# Side-chain changes in a minibinder against a Desulfovibrionaceae superfamily II helicase

This site posed a problem of mixed chemistry: a binder had to cover nonpolar side chains on helices and strands while accommodating the charged groups and exposed loop backbone between them. The target was a superfamily II DNA or RNA helicase from Desulfovibrionaceae, possibly a single domain of it.

Target sequence: MTNDKAFGNVIYSYTRAQAIADGVLIDVTAEAKAHGFKVPVAITDHLFNVYVDAPTGLEAEGQSTAGRLHDLLTLAMLAARTSKGTDRAYFKISFLMTPGKIETVEVIAHIGPGDHGEPVLTIMLPEDD

Starting 63-residue minibinder: QSLADIMDPEAEIDEEIFESYVAVFRRYGEVEYEEDVEDGIKYYDIYVFMDGELMPPRFRKKQ

Here is the predicted structure of the unmutated complex.
Amino acid sequence: MTNDKAFGNVIYSYTRAQAIADGVLIDVTAEAKAHGFKVPVAITDHLFNVYVDAPTGLEAEGQSTAGRLHDLLTLAMLAARTSKGTDRAYFKISFLMTPGKIETVEVIAHIGPGDHGEPVLTIMLPEDD
Amino acid sequence: QSLADIMDPEAEIDEEIFESYVAVFRRYGEVEYEEDVEDGIKYYDIYVFMDGELMPPRFRKKQ
């Protein structure tokens, strides 16, 4: 967890870098640049594994993880562009989960401080907030 | 920090990215195109409507 080592009286906290290393956050900064995001972007483990990672058996339905990530980042971009004076945007996205079953979920895009105080974007499900 | 502040307003949109955005937006609403000229440069402006309401801001692709 966040208490790997102590040096004197320094208190360590769980960092974004460690969350990415642990797979709690999935770094998608490279993909997000194509959508006009100019900061680091990550999505939560839960959002990725449940929705963005394409379920097996849907290739004939045209589903891929890259395509689902593209859809997510496109809608996040739209939500970010329409947000004024806020550090959170809410949007809905629909994912095909099995042939004939589409789930519509609410997603949050949150701008907050990274490990060095720089702005970073986290895309998450409401339960991840 | 505002979410709008972290967007690159001058990010290039090539034809492939443009068409993929339209495909995504049409699944959630309606998309209209209009031509505009600004400072002698021709643009396609993309308007996204959800439940009949225009979602600002518009998207712009240079012709």

All structures and binding effects described here were computed, and none was measured. The starting binder met the target through its N-terminal loop, its first helix and a segment near its C-terminus. Each variant carried binder mutations made in the best design up to that point, called the parent.

## 1. Q1->M, M7->F, A11->F

In the starting binder, Q1 lay against target I111 and P119, M7 sat among target G36, F37, M77, A80 and R81, and A11 only grazed target G36. The variant's predicted affinity was higher than the parent's, and all three mutations were carried forward.

F11 now covered target A34, H35 and G36, F7 kept most of the methionine's neighbours, and M1 retained target P119. The added surface at position 11 plausibly helped, although its contribution was not isolated.

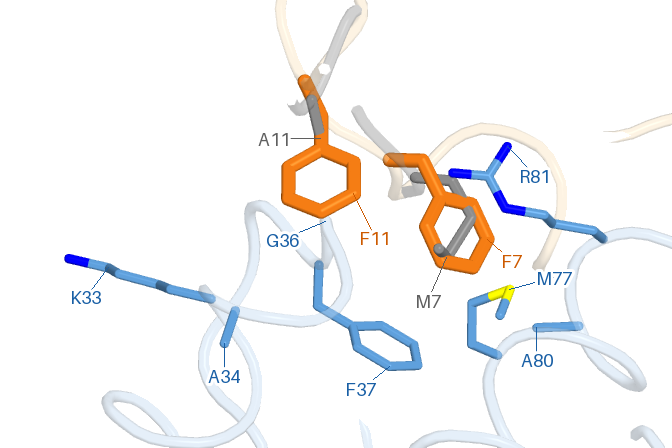
M7->F and A11->F near target A34, G36, F37, M77 and R81, with old side chains gray, new ones orange and target residues blue. Throughout, dashed lines are the polar contacts of just the one model drawn; the description keeps to bonds found in a majority of the models.

## 2. F7->Y, F11->Y, Y28->R

Binder F7 occupied the pocket formed by target F37, M77, A80 and R81, and F11 covered target A34 to G36. Binder Y28 touched target L75, I93 and S94, hydrogen-bonding to the S94 backbone. For these mutations, predicted binding was lower, and the parent was kept.

The variant could not be placed reliably. Burying new hydroxyls may have been costly, as may losing the ring at position 28.

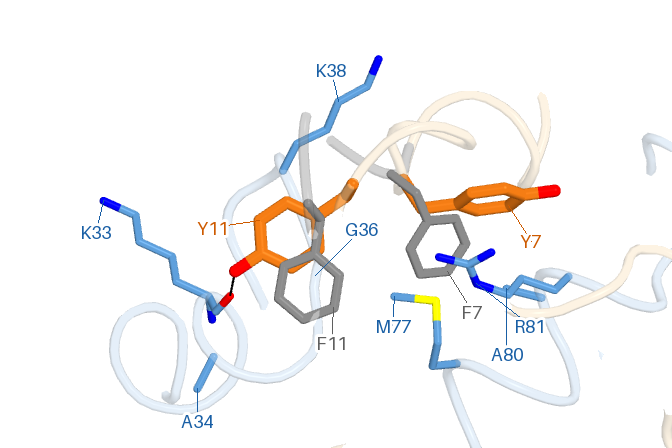
F7->Y and F11->Y beside target A34, G36, M77, A80 and R81.

## 3. S2->Y, A4->L, F11->G

Binder S2 rested on target G85, A4 brushed target A80 and S83, and F11 lay over target A34 to G36. Introduced into this binder, the mutations were a large setback for modelled binding and were discarded.

No dependable binding geometry emerged. Glycine would remove the ring's contacts and loosen the loop, though the two bulkier residues could also have crowded the site.

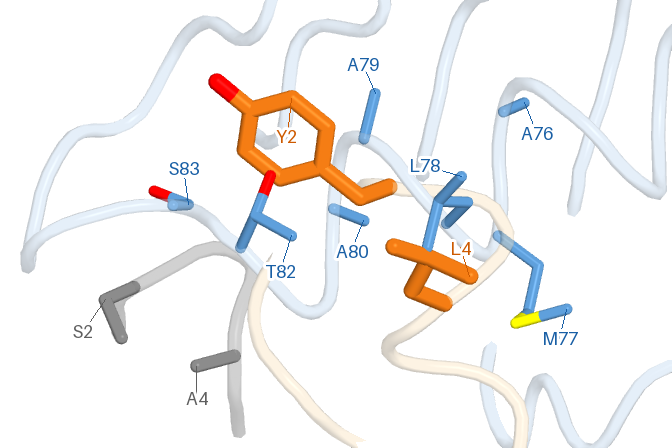
S2->Y and A4->L, superimposed on the parent's pose, near target A80, T82 and S83.

## 4. E10->Y, Y21->F, M50->L

Binder E10 had no persistent partner, Y21 contacted target H35, T74 and M77, and M50 touched target L78. With these mutations, affinity was expected to hold roughly steady, so the parent remained.

F21 kept the tyrosine's neighbours and added target H70, while Y10 stayed unengaged and L50 scarcely reached target L78. Binder D8 gained a salt bridge to target K38 but lost its backbone bond to target G36. The hydroxyl at position 21 appeared dispensable here.

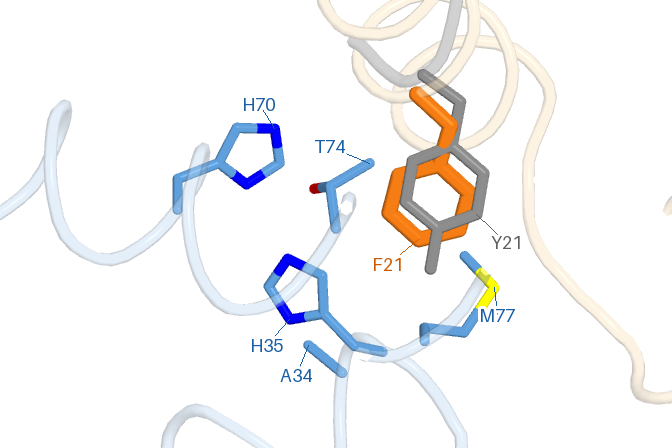
Y21->F among target H35, H70, T74 and M77.

## 5. A4->M, D5->N, F25->I

Binder A4 made marginal contact with target A80 and S83, as did D5 with target K38, whereas F25 pressed against target T74 and L78. Compared with the parent's, this variant's computed affinity was lower, and it was set aside.

M4 and N5 remained peripheral, I25 made no lasting contact, and binder F11 lost target A34. The shorter, branched isoleucine may have left the target helix less well covered, but the loop mutations could have shared the responsibility.

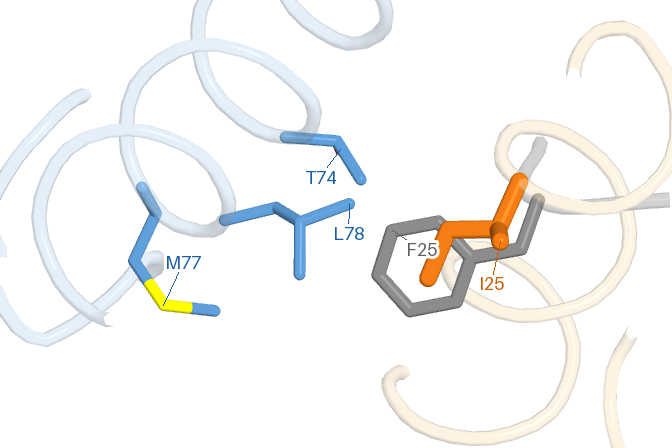
F25->I opposite target T74, M77 and L78.

## 6. F7->H, D8->A, Y21->F

Binder F7 filled the pocket beside target M77, D8 formed a backbone hydrogen bond with target G36, and Y21 met target H35, T74 and M77. For this combination, modelled binding was lower, leaving the parent in place.

The new contacts were uncertain. Because Y21->F had been tolerated in variant 4, the likelier causes were a polar imidazole in a largely nonpolar pocket or an altered loop conformation around A8.

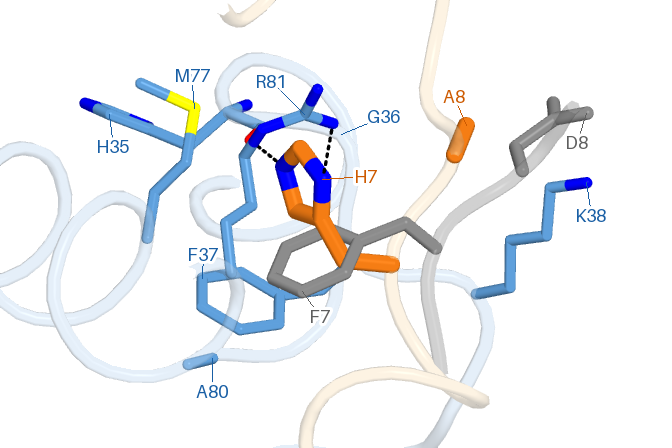
F7->H and D8->A near target G36, F37, K38 and M77.

## 7. D8->E, S20->A, F59->Y

Binder D8 bonded to target G36 through its backbone, S20 hydrogen-bonded to target H70, and F59 leaned on target M77 and R81. Together, the mutations were a predicted setback for binding and were not retained.

The complex was too uncertain to assign contacts. Alanine could not supply the serine's hydrogen bond, and tyrosine added a hydroxyl at a nonpolar contact, but neither these changes nor the longer glutamate could be singled out.

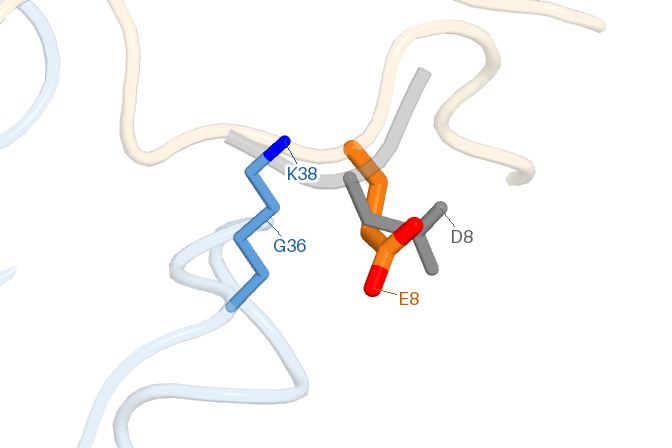
D8->E alongside target G36 and K38.

## 8. L3->Q, I6->Y, F7->Q

Binder L3 nestled among target A80, S83, D87, R88, A89 and I111. Binder I6 contacted target F37, V39, I111 and L121, next to the pocket holding F7. Were the binder to carry these mutations, its affinity was predicted to fall sharply, so the parent was kept.

No arrangement on the target was well supported. Two polar amides and a bulky phenol probably disrupted the loop's fit to this hydrophobic surface.

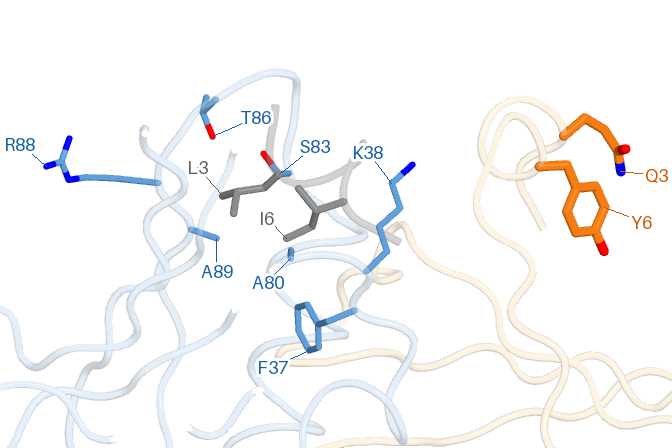
L3->Q and I6->Y, overlaid on the parent's pose, near target F37, K38, A80 and A89.

## 9. F7->I, R27->K

Binder F7 touched target F37, M77, A80 and R81, and R27 formed a salt bridge with target D71. The variant's modelled affinity seemed about the same as the parent's, and it was not adopted.

I7 reached the same residues, and K27 preserved the salt bridge. This suggested that position 7 needed nonpolar bulk more than aromaticity, and that either cation could serve at position 27.

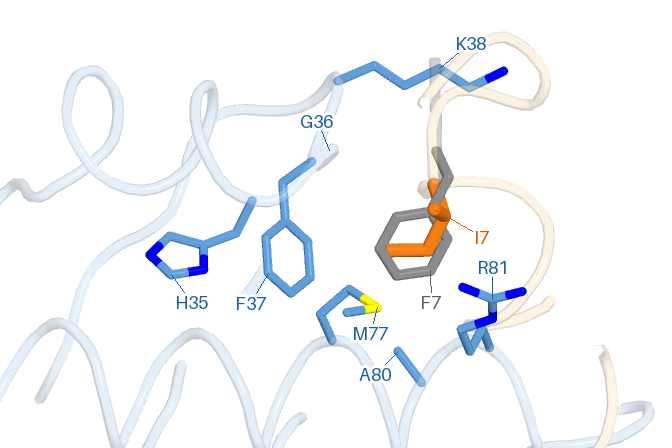
F7->I amid target F37, M77, A80 and R81.

## 10. I6->E, F7->N, F59->Y

Binder I6 lay on target F37, V39, I111 and L121, while F7 and F59 both contacted target M77 and R81. For these mutations, computed binding was far lower, and the parent stood.

The binder's position was unresolved. A carboxylate and an amide are costly to strip of water, and the nonpolar surfaces facing positions 6 and 7 probably offered little compensation.

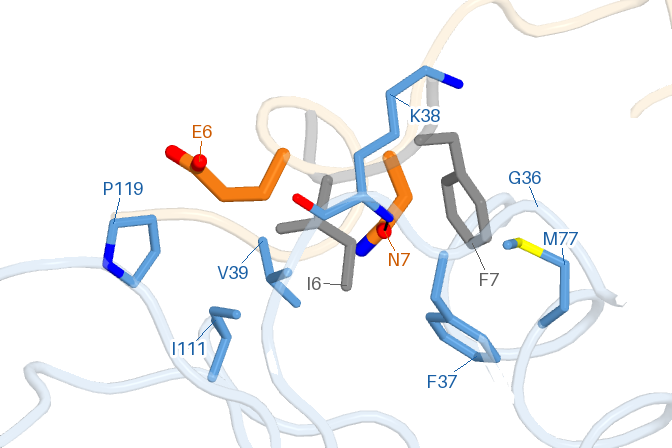
I6->E and F7->N near target F37, V39, M77 and I111.

## 11. F7->Q, R27->K, F59->R

Binder F7 and F59 shared target M77 and R81 as partners, and R27 paired with target D71. Placed in the parent, these mutations set predicted binding back and were dropped.

No trustworthy contacts could be assigned. Since K27 had been tolerated in variant 9, suspicion fell on polar Q7 and on R59, which would bring a positive charge close to target R81.

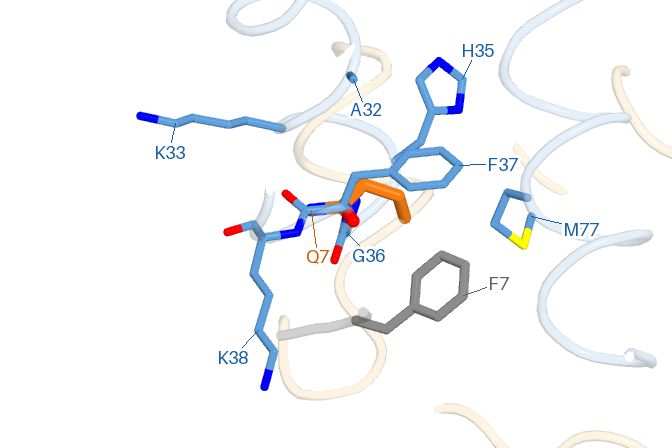
F7->Q, mapped onto the parent's pose, beside target G36, F37, K38 and M77.

## 12. L3->Y, F25->K, F59->P

Binder L3 sat in the recess around target A80, A89 and I111, F25 covered target T74 and L78, and F59 met target M77 and R81. With this set, affinity was expected to fall steeply, and the parent was retained.

The model gave no reliable placement. Tyrosine may have been too large for the recess, lysine put charge at a packing position, and proline could have distorted the binder's last strand.

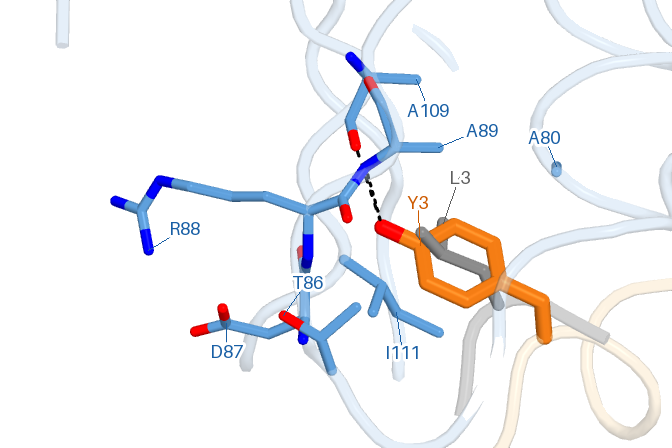
L3->Y among target A80, T86, R88, A89 and I111.

## 13. F25->I, Y28->W

Binder F25 contacted target T74 and L78, and Y28 spanned target L75, I93 and S94. Relative to the parent's, the variant's predicted affinity was essentially unchanged, and neither mutation was kept.

I25 touched only target L78, and W28 only target L75, without the hydrogen bond to target S94. These reduced contacts did not explain the neutral result. It did suggest that the effect of I25, also present in variant 5, depended on context or was small.

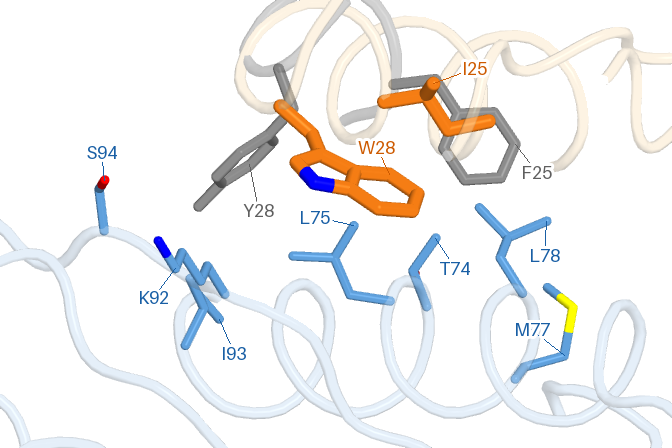
F25->I and Y28->W facing target T74, L75, L78, I93 and S94.

## 14. Y21->Q, V48->I, M50->W

Binder Y21 lay against target H35, T74 and M77. On the binder's second strand, V48 grazed target L78 and M50 rested on it. For these mutations, predicted binding was much higher, and the variant became the parent.

Q21 hydrogen-bonded to target H35 and touched T74. Both I48 and W50 packed against target L78, which binder M55 no longer contacted. Better enclosure of that leucine, the new hydrogen bond, or both may have produced the gain.

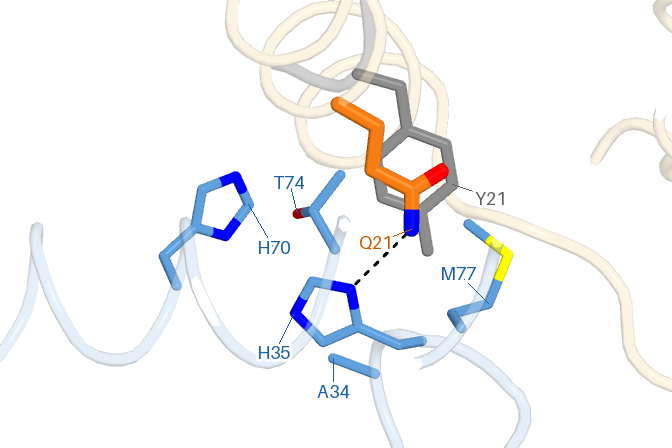
Y21->Q beside target H35, H70, T74 and M77.

## 15. M1->Y, F11->L, Q21->N

In the new parent, M1 touched target I111, G112 and P119, F11 covered target A34 to G36, and Q21 bonded to target H35. Introduced together, the mutations were a major setback for computed binding and were rejected.

Y1 added target P113 and a hydrogen bond to the target G117 backbone. However, L11 only skimmed its patch, and the shorter N21 kept target T74 but lost the bond to H35. These losses apparently outweighed the extra terminal contacts.

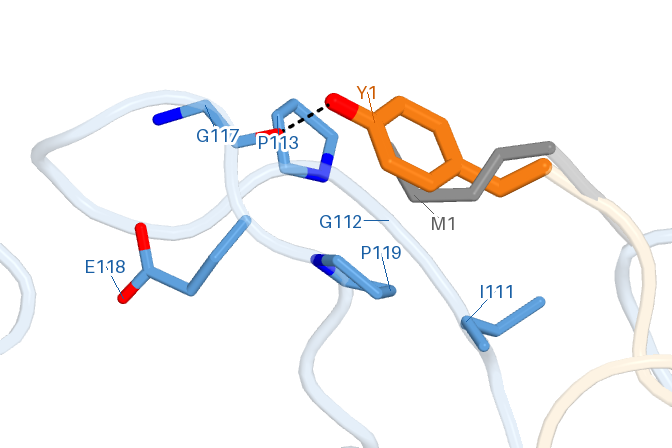
M1->Y near target I111, G112, P113, G117 and P119.

## 16. Q21->F, P56->E

Binder Q21 engaged target H35 and T74, and P56, in a loop, touched target L78. With both mutations, affinity was predicted to rise, and both were carried forward.

F21 packed against target H35, H70, T74 and M77. E56 had no stable partner, while binder M55 regained target L78. Broad ring packing may have been worth more than the glutamine's hydrogen bond, although removing the proline could also have helped M55 settle.

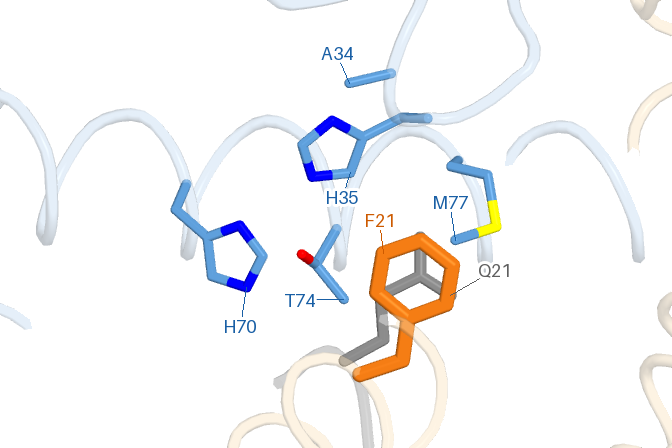
Q21->F among target H35, H70, T74 and M77.

## 17. M1->I, L3->V, D8->Y

Binder M1 contacted target I111 and P119, L3 filled its recess and bonded to the target T86 backbone, and D8 bonded to target G36. The variant's computed affinity appeared to match the parent's, and the parent was kept.

I1 retained the same partners, V3 lost target S83 and A89, and Y8 added packing against target F37 and K38. Both backbone bonds survived, which may explain why these side-chain changes were tolerated.

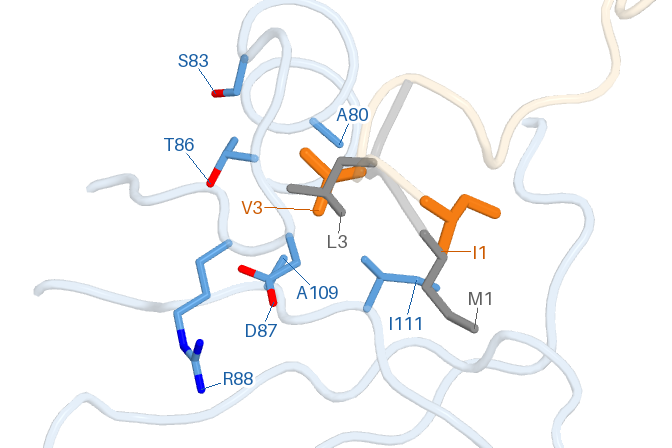
L3->V and M1->I near target A80, T86, R88 and I111.

## The final design and what the target favored

Variant 16 was the best design, with predicted binding far stronger than that of the start. It carried Q1->M, M7->F, A11->F, Y21->F, V48->I, M50->W and P56->E.

Final sequence: MSLADIFDPEFEIDEEIFESFVAVFRRYGEVEYEEDVEDGIKYYDIYIFWDGELMEPRFRKKQ

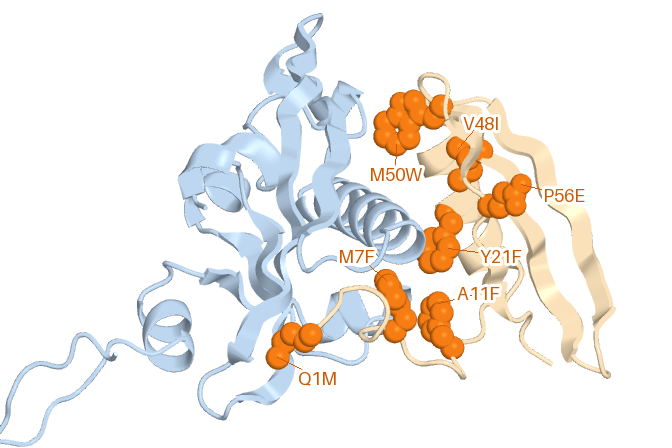
The final complex, with the target pale blue, the binder pale orange and side chains that differ from the start shown as orange spheres.

The predictions favored a hydrophobic N-terminal loop, fastened by backbone hydrogen bonds from binder positions 3, 6 and 8 to target T86, K38 and G36, respectively. Leucine or valine suited position 3, isoleucine position 6, and phenylalanine or isoleucine position 7. Phenylalanine at position 11 covered target A34 to G36.

On the binder helix, the favored arrangement placed F21 against target H35 and M77, nonpolar V24 and F25 around target T74, a cation at position 27 opposite target D71, and an aromatic ring at position 28 on target L75. Binder I48, M55 and P57 surrounded target L78, and F59 lay on target M77 and R81. Binder W50 arrived with a large predicted gain but was not among the final contacts, leaving its role uncertain.

The predictions disfavored variants with polar or charged replacements at binder positions 3, 6 and 7, or without phenylalanine at 11 or 59. Because mutations always came in groups, these preferences remained inferences. Overall, they pointed to well-fitted nonpolar side chains, with polar groups placed where the target offered a partner.